Biochemist: What surface of the target does this antibody Fv cover?

Structural biologist: A mostly helical face of an acyl carrier protein from Bacteroidota, plus adjoining loops. The structures and outcomes we discuss are all computed, not measured.

Biochemist: The target sequence is: MENKTNQRTLYKVLRKTGVRRDRIKLEASFTDDLNFDQVDWALFVFYLEGLFKIQLEDQEITELSLVNDTLEIVNKRTKVEFS

The starting Fv is: VH: QVQLVQSGAEVKKPGSSVKVSCKASGGSISDFIISWVRQAPGQGLEWMGWILNSDDLSNYAQKFQGRVIITADESSNTAYMELNSLKSEDTAVYYCAKMEPLTVDNRDAPVFTPFDIWGQGTMVTVSS VL: DIVLTQTPLSLPVSLGDQASISCRSSQSLVHPKLLYELHWYLQKPGQSPKLLIYKVSNRASGVPDRFSGSGSGTDFTLKISRVEAEDLGVYFCSQSRPSSRVTFGAGTKLELK

Predicted complex (target, then binder):
């Protein structure tokens, strides 16, 4: 349930960054498949952190390669702990 | 030209809350980022958080997470910062400030502009 | 978070002196994906901060050419070639990156000897 919500929000982030809906796949490479330049990264990080209400470490952003890498980070940050 | 006018000074007791307003003119509050920055007496500037109301985007500095609520009301063209559970160390001048967001259509603009327009500041004094 | 360290914290001058203020970041502001921007603000007594220099070296509108900014990576400098009375106040460096994560240096007070 949480994973589907985070994936939908991540796809919204990508669309707000300017990525066409038909190019959005978890396996897509930001550089090779989506052709991100530095402005695309700035927009992506702006919407990602703003919509998810999170702050990524710069190293985490440096290491992003695939769209799925982002989903993994967001899932960790929004994971609900049961007590 | 965009102008930001803030509500007047407030004196509060510890444990209470304060809500400072920031009214925009010369532009819609929903079209730019409003940040809140505070300055304790004789101290430097401390960023608290921001809102871009048109896209429901916001983020708070970690220090204030859970105590600050930043909102905007498009109908009154006014942004608000509410700080809860006040302590004496929250005594400061609170500023709202504007910056333009980056958009896909404006790729030649800076990613984030500096704070180009500031409100006049609101002194909040927390004393028992 | 990126920490900006300003030196000196207090800079006493005589009018007509040259002044130099340093801002050092805890990490490089050169990044393959992130667009960091470094700015300088001047806050005169009893006033709100005002933008002085944006993106390291660009003077804001109305700022005299005696102000110059330089630097890259971790080290940034604001210089005033000939200090005038209107230049007195507190200078803050600031960095920003996507999502408006903003940090400020502690400030440098430019004051008369």
């Amino acid at each position: 349930m949480e994973n589907k919500t985070n994936q939908r929000t991540l796809y919204k982030v990508l669309r707000k960054t300017g990525v066409r809906r038909d190019r959005i796949k978890l396996e897509a490479s930001f550089t090779d498949d989506l052709n991100f330049d530095q402005v695309d990264w700035a927009l992506f990080v702006f919407y990602l952190e703003g919509l998810f209400k999170i702050q990524l470490e710069d190293q985490e952003i440096t290491e992003l390669s695939l769209v799925n890498d982002t989903l993994e980070i967001v899932n960790k940050r929004t994971k609900v702990e049961f007590s | 030209q965009v102008q930001l006018v803030q509500s007047g000074a407030e004196v509060k007791k510890p444990g209470s809350s304060v809500k400072v307003s920031c009214k925009a003119s010369g532009g819609s509050i929903s079209d730019f980022i409003i940040s809140w920055v505070r300055q304790a007496p004789g101290q430097g500037l401390e960023w608290m958080g921001w809102i871009l109301n048109s896209d429901d985007l916001s983020n708070y500095a970690q220090k204030f997470q859970g105590r600050v609520i930043i909102t905007a009301d498009e109908s009154s063209n006014t942004a608000y910062m509410e700080l809860n559970s006040l302590k004496s160390e929250d005594t400061a001048v609170y500023y709202c400030a504007k910056m333009e967001p980056l958009t896909v259509d404006n790729r030649d603009a800076p990613v984030f502009t500096p704070f180009d327009i500031w409100g006049q500041g609101t002194m909040v004094t927390v004393s028992s | 978070d990126i920490v900006l360290t300003q030196t000196p914290l207090s800079l006493p001058v005589s009018l007509g002196d040259q002044a130099s203020i340093s801002c050092r970041s805890s990490q490089s502001l050169v990044h393959p994906k992130l667009l960091y921007e470094l700015h300088w603000y001047l806050q005169k007594p009893g006033q709100s901060p005002k933008l002085l220099i944006y993106k390291v070296s660009n003077r804001a509108s109305g700022v005299p050419d005696r102000f110059s900014g330089s630097g890259s990576g971790t080290d940034f400098t604001l210089k005033i070639s000939r200090v005038e009375a209107e230049d007195l106040g507190v200078y803050f460096c600031s960095q920003s990156r996507p999502s408006s994560r903003v940090t400020f240096g502690a400030g440098t007070k430019l004051e008369l000897k």

Numbering is sequential along each chain. Which parts meet?

Structural biologist: The VH loops gather around target Phe46, while the VL loops reach from Gln38 to Leu64. I'll label binder residues VH or VL; unlabelled residues are the target's. Each mutant is compared with the parent sequence, the best design so far.

Biochemist: Take VH D55L with VL R101M. VH Asp55, in CDR-H2, forms a salt bridge with Lys16. VL Arg101, in CDR-L3, lies against Gln55 and hydrogen-bonds to the Leu56 backbone. Does this mutant gain or lose affinity?

Structural biologist: Neither; predicted affinity is conserved. Both polar links disappear, but VL Ser99 and Ser100 pick up contacts with Phe46 and Gln55, which may compensate.

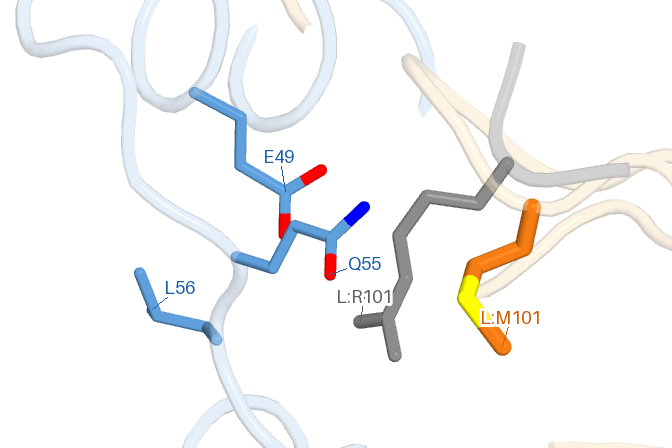
VL R101M near Glu49, Gln55 and Leu56, with the old side chain gray, the new one orange and target residues blue. Throughout, dashed lines are the polar contacts of just the one model drawn; the text follows the consensus of the predictions, so the two can differ.

Biochemist: How do you rate VH D56E with VL L35F? VH Asp56 grazes Lys53, and VL Leu35, in CDR-L1, rests on Gln38.

Structural biologist: Neutral, the models suggest. Each replacement makes much the same contact as before, and packing around CDR-H3 shuffles with no evident net benefit.

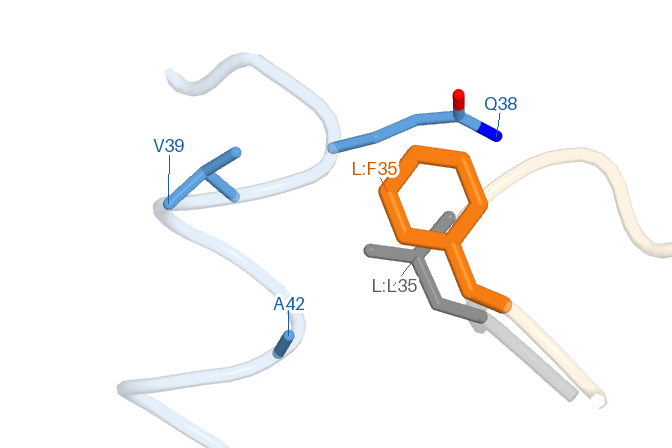
VL L35F with Gln38, Val39 and Ala42.

Biochemist: Now VH S58F with VH R107E. VH Ser58 hydrogen-bonds to Lys53, while VH Arg107, in CDR-H3, pairs with Asp37 and Asp40 and touches Val39. Is this predicted to be the better binder?

Structural biologist: No, predicted comparable. The phenylalanine leans on Lys53, and the glutamate makes no lasting contact. Perhaps those salt bridges are worth little, as is common near solvent, or the new packing offsets their loss.

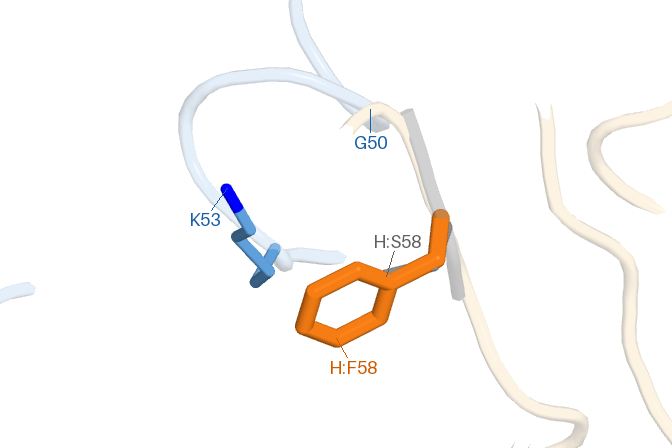
VH S58F with Gly50 and Lys53.

Biochemist: Consider VL K33R with VL P98L. VL Lys33 lies against Trp41, Ile61 and Thr62 and hydrogen-bonds to the backbone of Ile61, Thr62 and Leu64. VL Pro98 sits on Ala42 and Val45. How is the favourability of binding affected?

Structural biologist: It goes up in the predictions, and this becomes the parent sequence. Both new residues keep the same partners. Arginine may serve those backbone carbonyls better, or leucine may fill the nonpolar patch more fully; neither swap can be credited alone.

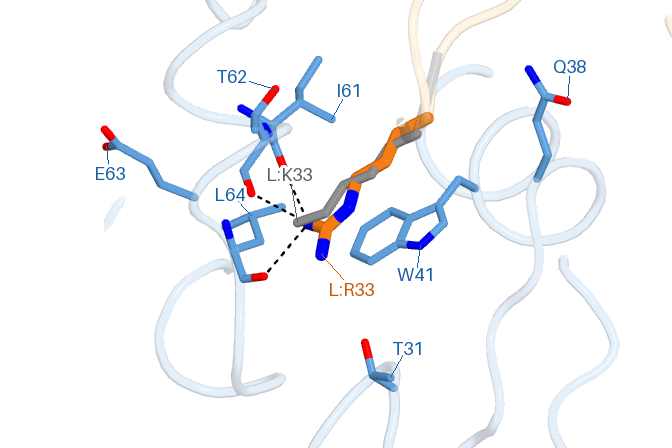
VL K33R with Trp41, Ile61, Thr62 and Leu64.

Biochemist: VL Tyr36 hydrogen-bonds to Asp58. Would VL Y36L be a gain or a loss?

Structural biologist: Neither one, as modelled. Leucine has no stable contact with the target, so that hydrogen bond looks dispensable here, possibly because Asp58 has other partners.

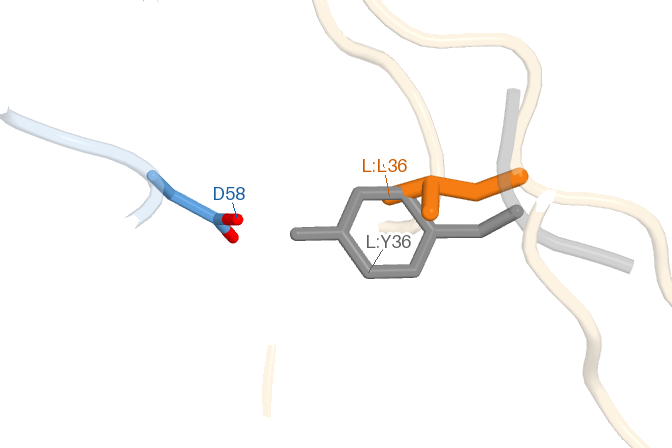
VL Y36L with Asp58.

Biochemist: What happens to affinity with VH D108A and VL R101P? VH Asp108 only brushes Val39. VL Arg101 now has a salt bridge to Glu57 besides its Gln55 and Leu56 contacts.

Structural biologist: The mutant is predicted to lose affinity. Neither new residue engages the target. Methionine was tolerated at VL 101 in an earlier pair, so losing arginine may not be the whole explanation. Proline could constrain the loop, and the VH swap may contribute.

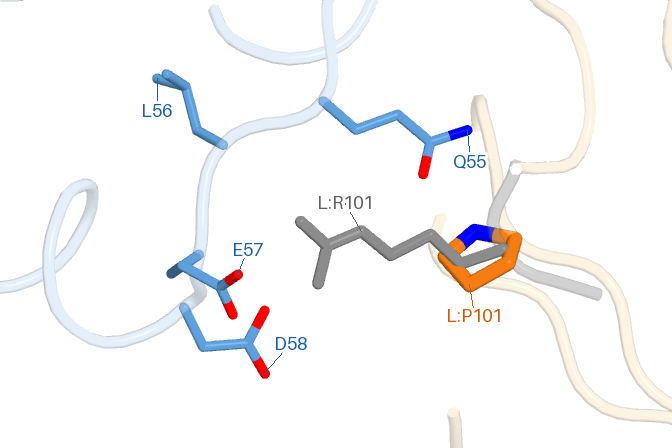
VL R101P with Gln55, Leu56, Glu57 and Asp58.

Biochemist: Rate VH D55E with VH L57V. VH Asp55 pairs with Lys16, and VH Leu57 nestles among Phe46, Tyr47, Gly50 and Leu51.

Structural biologist: Most likely neutral, by the predictions. Valine loses Tyr47 but keeps the rest, while glutamate retains the salt bridge and touches Tyr47 itself. The patch stays covered, which may be why little changes.

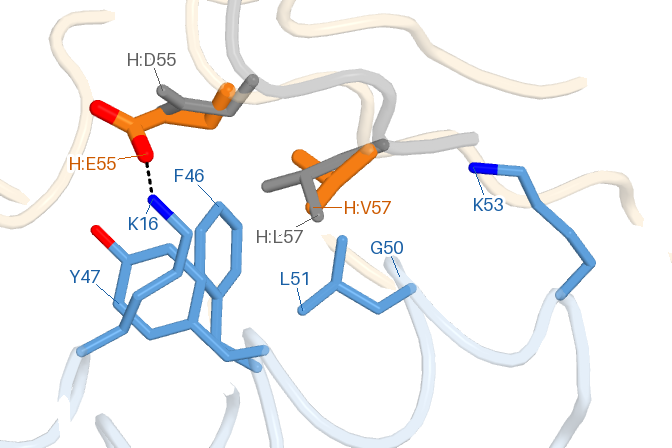
VH L57V and D55E with Lys16, Phe46, Tyr47, Gly50 and Leu51.

Biochemist: Is VH D55E alone, at that Lys16 salt bridge, predicted to bind better?

Structural biologist: No, predicted about the same. The bridge persists, presumably because a flexible lysine accommodates either acid.

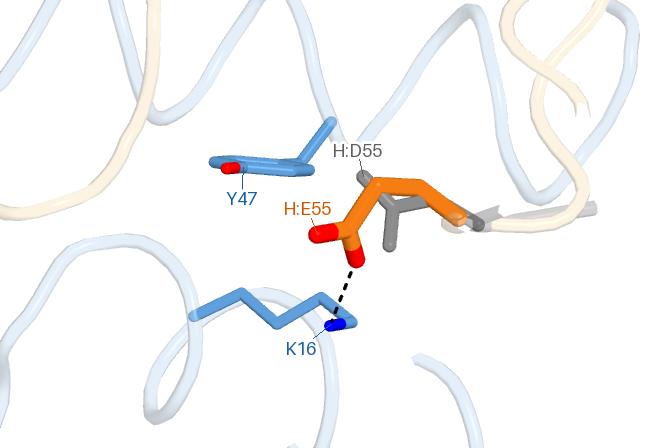
VH D55E with Lys16 and Tyr47.

Biochemist: In CDR-H3, VH Thr103 has no regular partner and VH Phe112 touches Phe46. How do VH T103R and F112D together affect the favourability of binding?

Structural biologist: It is predicted to be unaffected. Arginine just skims Leu43, and aspartate leaves Phe46. The aromatic contact seems expendable, perhaps because other VH residues also cover that ring.

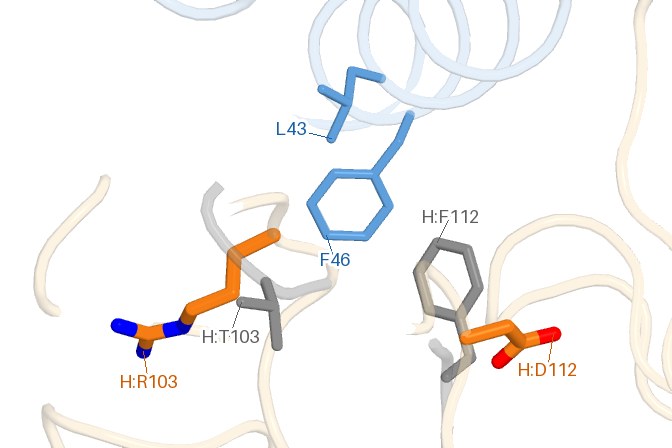
VH F112D and T103R with Leu43 and Phe46.

Biochemist: VL Leu34 presses against Val45, Asp58 and Ile61. Is VL L34S a gain or a loss?

Structural biologist: A predicted gain, and it becomes the parent sequence. The serine hydrogen-bonds to Asp58, and its backbone to Gln38, while VL His31 and Tyr36 now pack against Asp58. A smaller side chain probably lets CDR-L1 settle more comfortably; the new side-chain bond may matter less than the size.

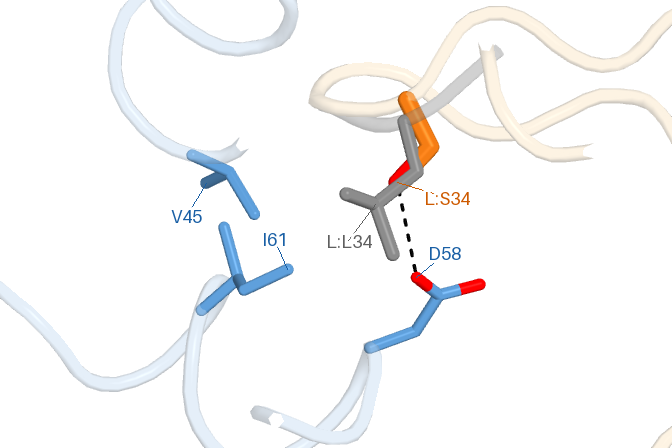
VL L34S with Val45, Asp58 and Ile61.

Biochemist: Does affinity rise or fall with VL H31N and VL S100T? VL His31 touches Asp58, hydrogen-bonds to Thr62 and binds Gln38 through its backbone. VL Ser100 scarcely reaches Glu49.

Structural biologist: Neither; computed affinity holds steady. Asparagine keeps only the backbone bond, and threonine stays marginal. The histidine side chain appears to add little.

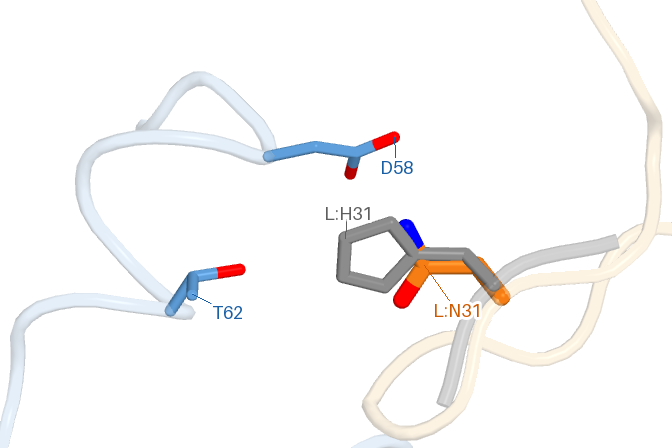
VL H31N with Asp58 and Thr62.

Biochemist: In this parent sequence, VH Phe112 has no consistent target contact. How do you rate VH F112M?

Structural biologist: Neutral, as modelled. Methionine finds no partner either, so there is apparently little to change.

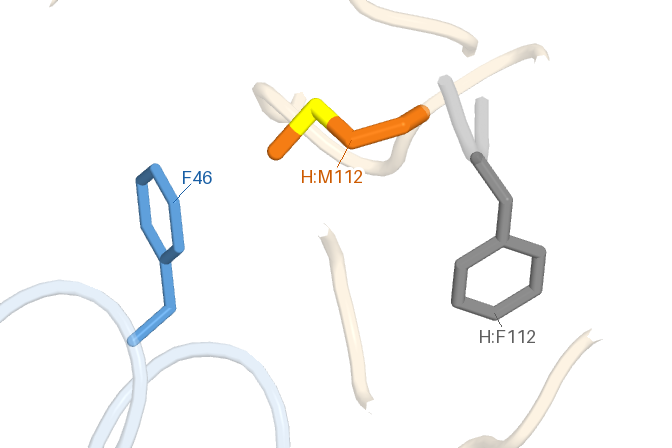
VH F112M with Phe46.

Biochemist: Take VL R33K with VL Y36I. VL Arg33 holds the site formed by Trp41, Ile61, Thr62 and Leu64, and VL Tyr36 both touches and hydrogen-bonds to Asp58. Is this the better binder?

Structural biologist: No, predicted worse. Lysine keeps arginine's partners, but isoleucine lets go of Asp58, as do VL His31 and Ser34, and VL Arg97 loses its bridge to Glu49. Leucine was tolerated at VL 36 in an earlier parent sequence, so the cause could be the lysine, isoleucine's branched shape, or a greater reliance on tyrosine now.

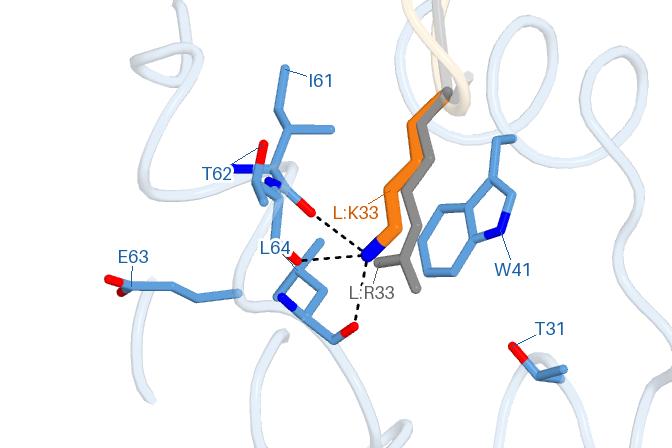
VL R33K with Trp41, Ile61, Thr62 and Leu64.

Biochemist: What does VL S100T alone do to the favourability of binding, given the serine's faint contact with Glu49?

Structural biologist: It is unchanged in the predictions. Threonine reaches Phe46, but one extra methyl group probably buries too little to matter.

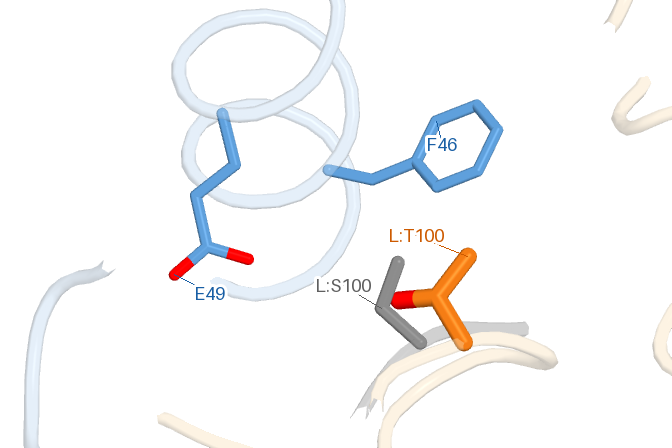
VL S100T with Phe46 and Glu49.

Biochemist: Would VL R33D with VL S34G be a gain or a loss? VL Arg33 bonds to the backbone of Ile61, Thr62 and Leu64, and VL Ser34 to Gln38 and Asp58.

Structural biologist: A large predicted loss. Both new residues merely graze Gln38, and VL His31 loses its hold on Gln38 and Asp58. Aspartate cannot donate hydrogen bonds to carbonyls and brings negative charge to an acidic region, while glycine may loosen the loop. Either could contribute.

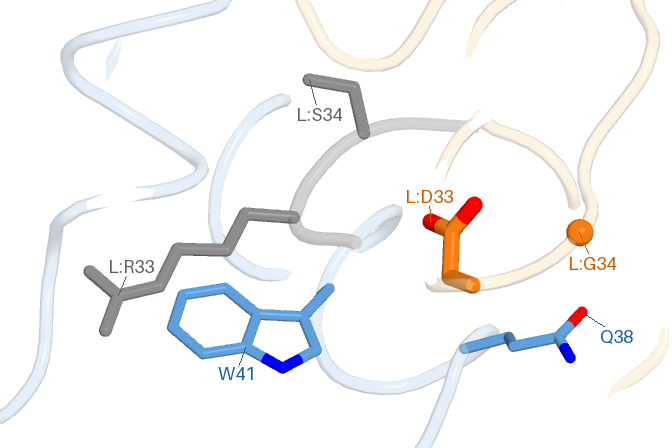
VL R33D and S34G with Gln38 and Trp41, the old binder laid onto the new pose.

Biochemist: What about affinity with VL H31N and VL S34A? VL His31 contacts Asp58 and Thr62, VL Ser34 hydrogen-bonds to Asp58, and both backbones bind Gln38.

Structural biologist: The mutant is predicted to gain affinity and becomes the parent sequence. Only the backbone bonds to Gln38 remain at these positions, so the contacts don't explain the gain. H31N made no difference in its earlier pairing, which hints at alanine, small but less flexible than glycine, though no mutant isolates it.

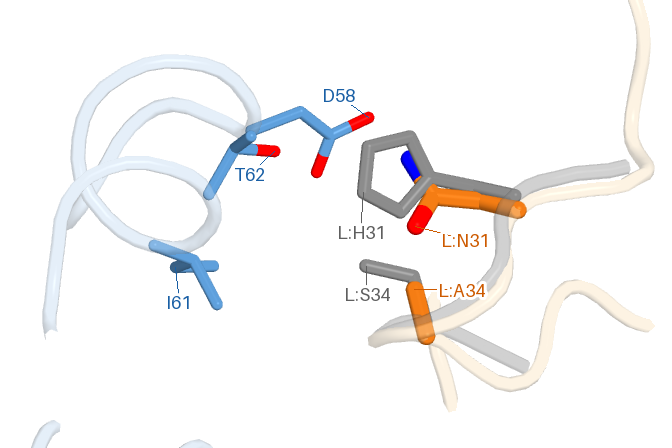
VL H31N and S34A with Asp58, Ile61 and Thr62.

Biochemist: Rate VH N59H with VL L35V. VH Asn59 hydrogen-bonds to the Ile54 backbone, and VL Leu35 now covers Gln38, Val39 and Ala42.

Structural biologist: Very harmful, by the predictions. Histidine loses the backbone bond and rests on Glu49, while valine no longer reaches Val39. Weakening separate parts of the interface at once may explain the size of the drop, but the blame can't be divided.

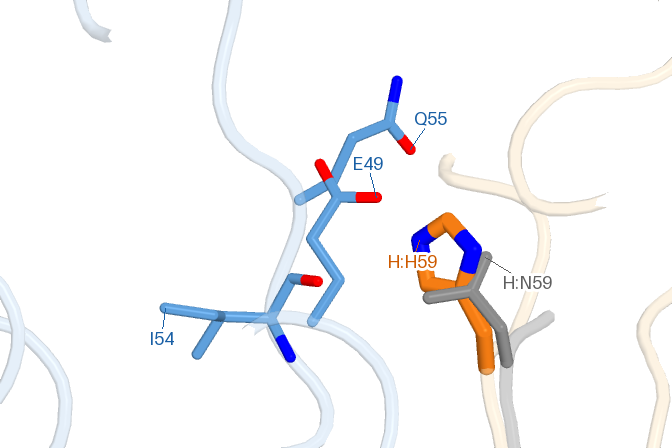
VH N59H with Glu49, Ile54 and Gln55.

Biochemist: Which design comes out best overall?

Structural biologist: The one carrying VL H31N, K33R, L34A and P98L, with VH unchanged. It is predicted to bind far better than the start, and its modelled interface is confident.

Its sequence is: VH: QVQLVQSGAEVKKPGSSVKVSCKASGGSISDFIISWVRQAPGQGLEWMGWILNSDDLSNYAQKFQGRVIITADESSNTAYMELNSLKSEDTAVYYCAKMEPLTVDNRDAPVFTPFDIWGQGTMVTVSS VL: DIVLTQTPLSLPVSLGDQASISCRSSQSLVNPRALYELHWYLQKPGQSPKLLIYKVSNRASGVPDRFSGSGSGTDFTLKISRVEAEDLGVYFCSQSRLSSRVTFGAGTKLELK

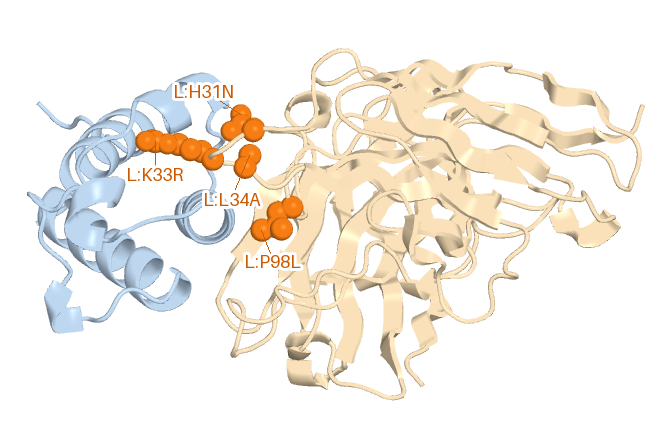
The whole final complex, with the target pale blue, the binder pale orange and side chains that differ from the start as orange spheres.

Biochemist: So what does this target want from a binder?

Structural biologist: The predictions favor a close-fitting CDR-L1. That means a long, positive hydrogen-bond donor at VL 33, arginine in the best design, lying against Trp41 and reaching the backbone of Ile61, Thr62 and Leu64. VL 34 does best with a small residue, alanine or serine, its backbone bonded to Gln38.

The best design also covers the helix around Ala42 and Phe46 with nonpolar side chains: VL Leu35 and Leu98, and VH Ile33, Trp50 and Leu57. Polar groups meet the stretch beyond, with VH Asn59 at the Ile54 backbone, VL Arg97 at Glu49 and Asp58, and VL Arg101 at Glu57. Several of these positions were never varied, so their importance is inferred from the structure. VH 55, VH 112 and VL 100 look tolerant.

The combinations to avoid, on these predictions, are above all VL Asp33 with VL Gly34 and VH His59 with VL Val35, followed by VL Pro101 with VH Ala108 and VL Lys33 with VL Ile36.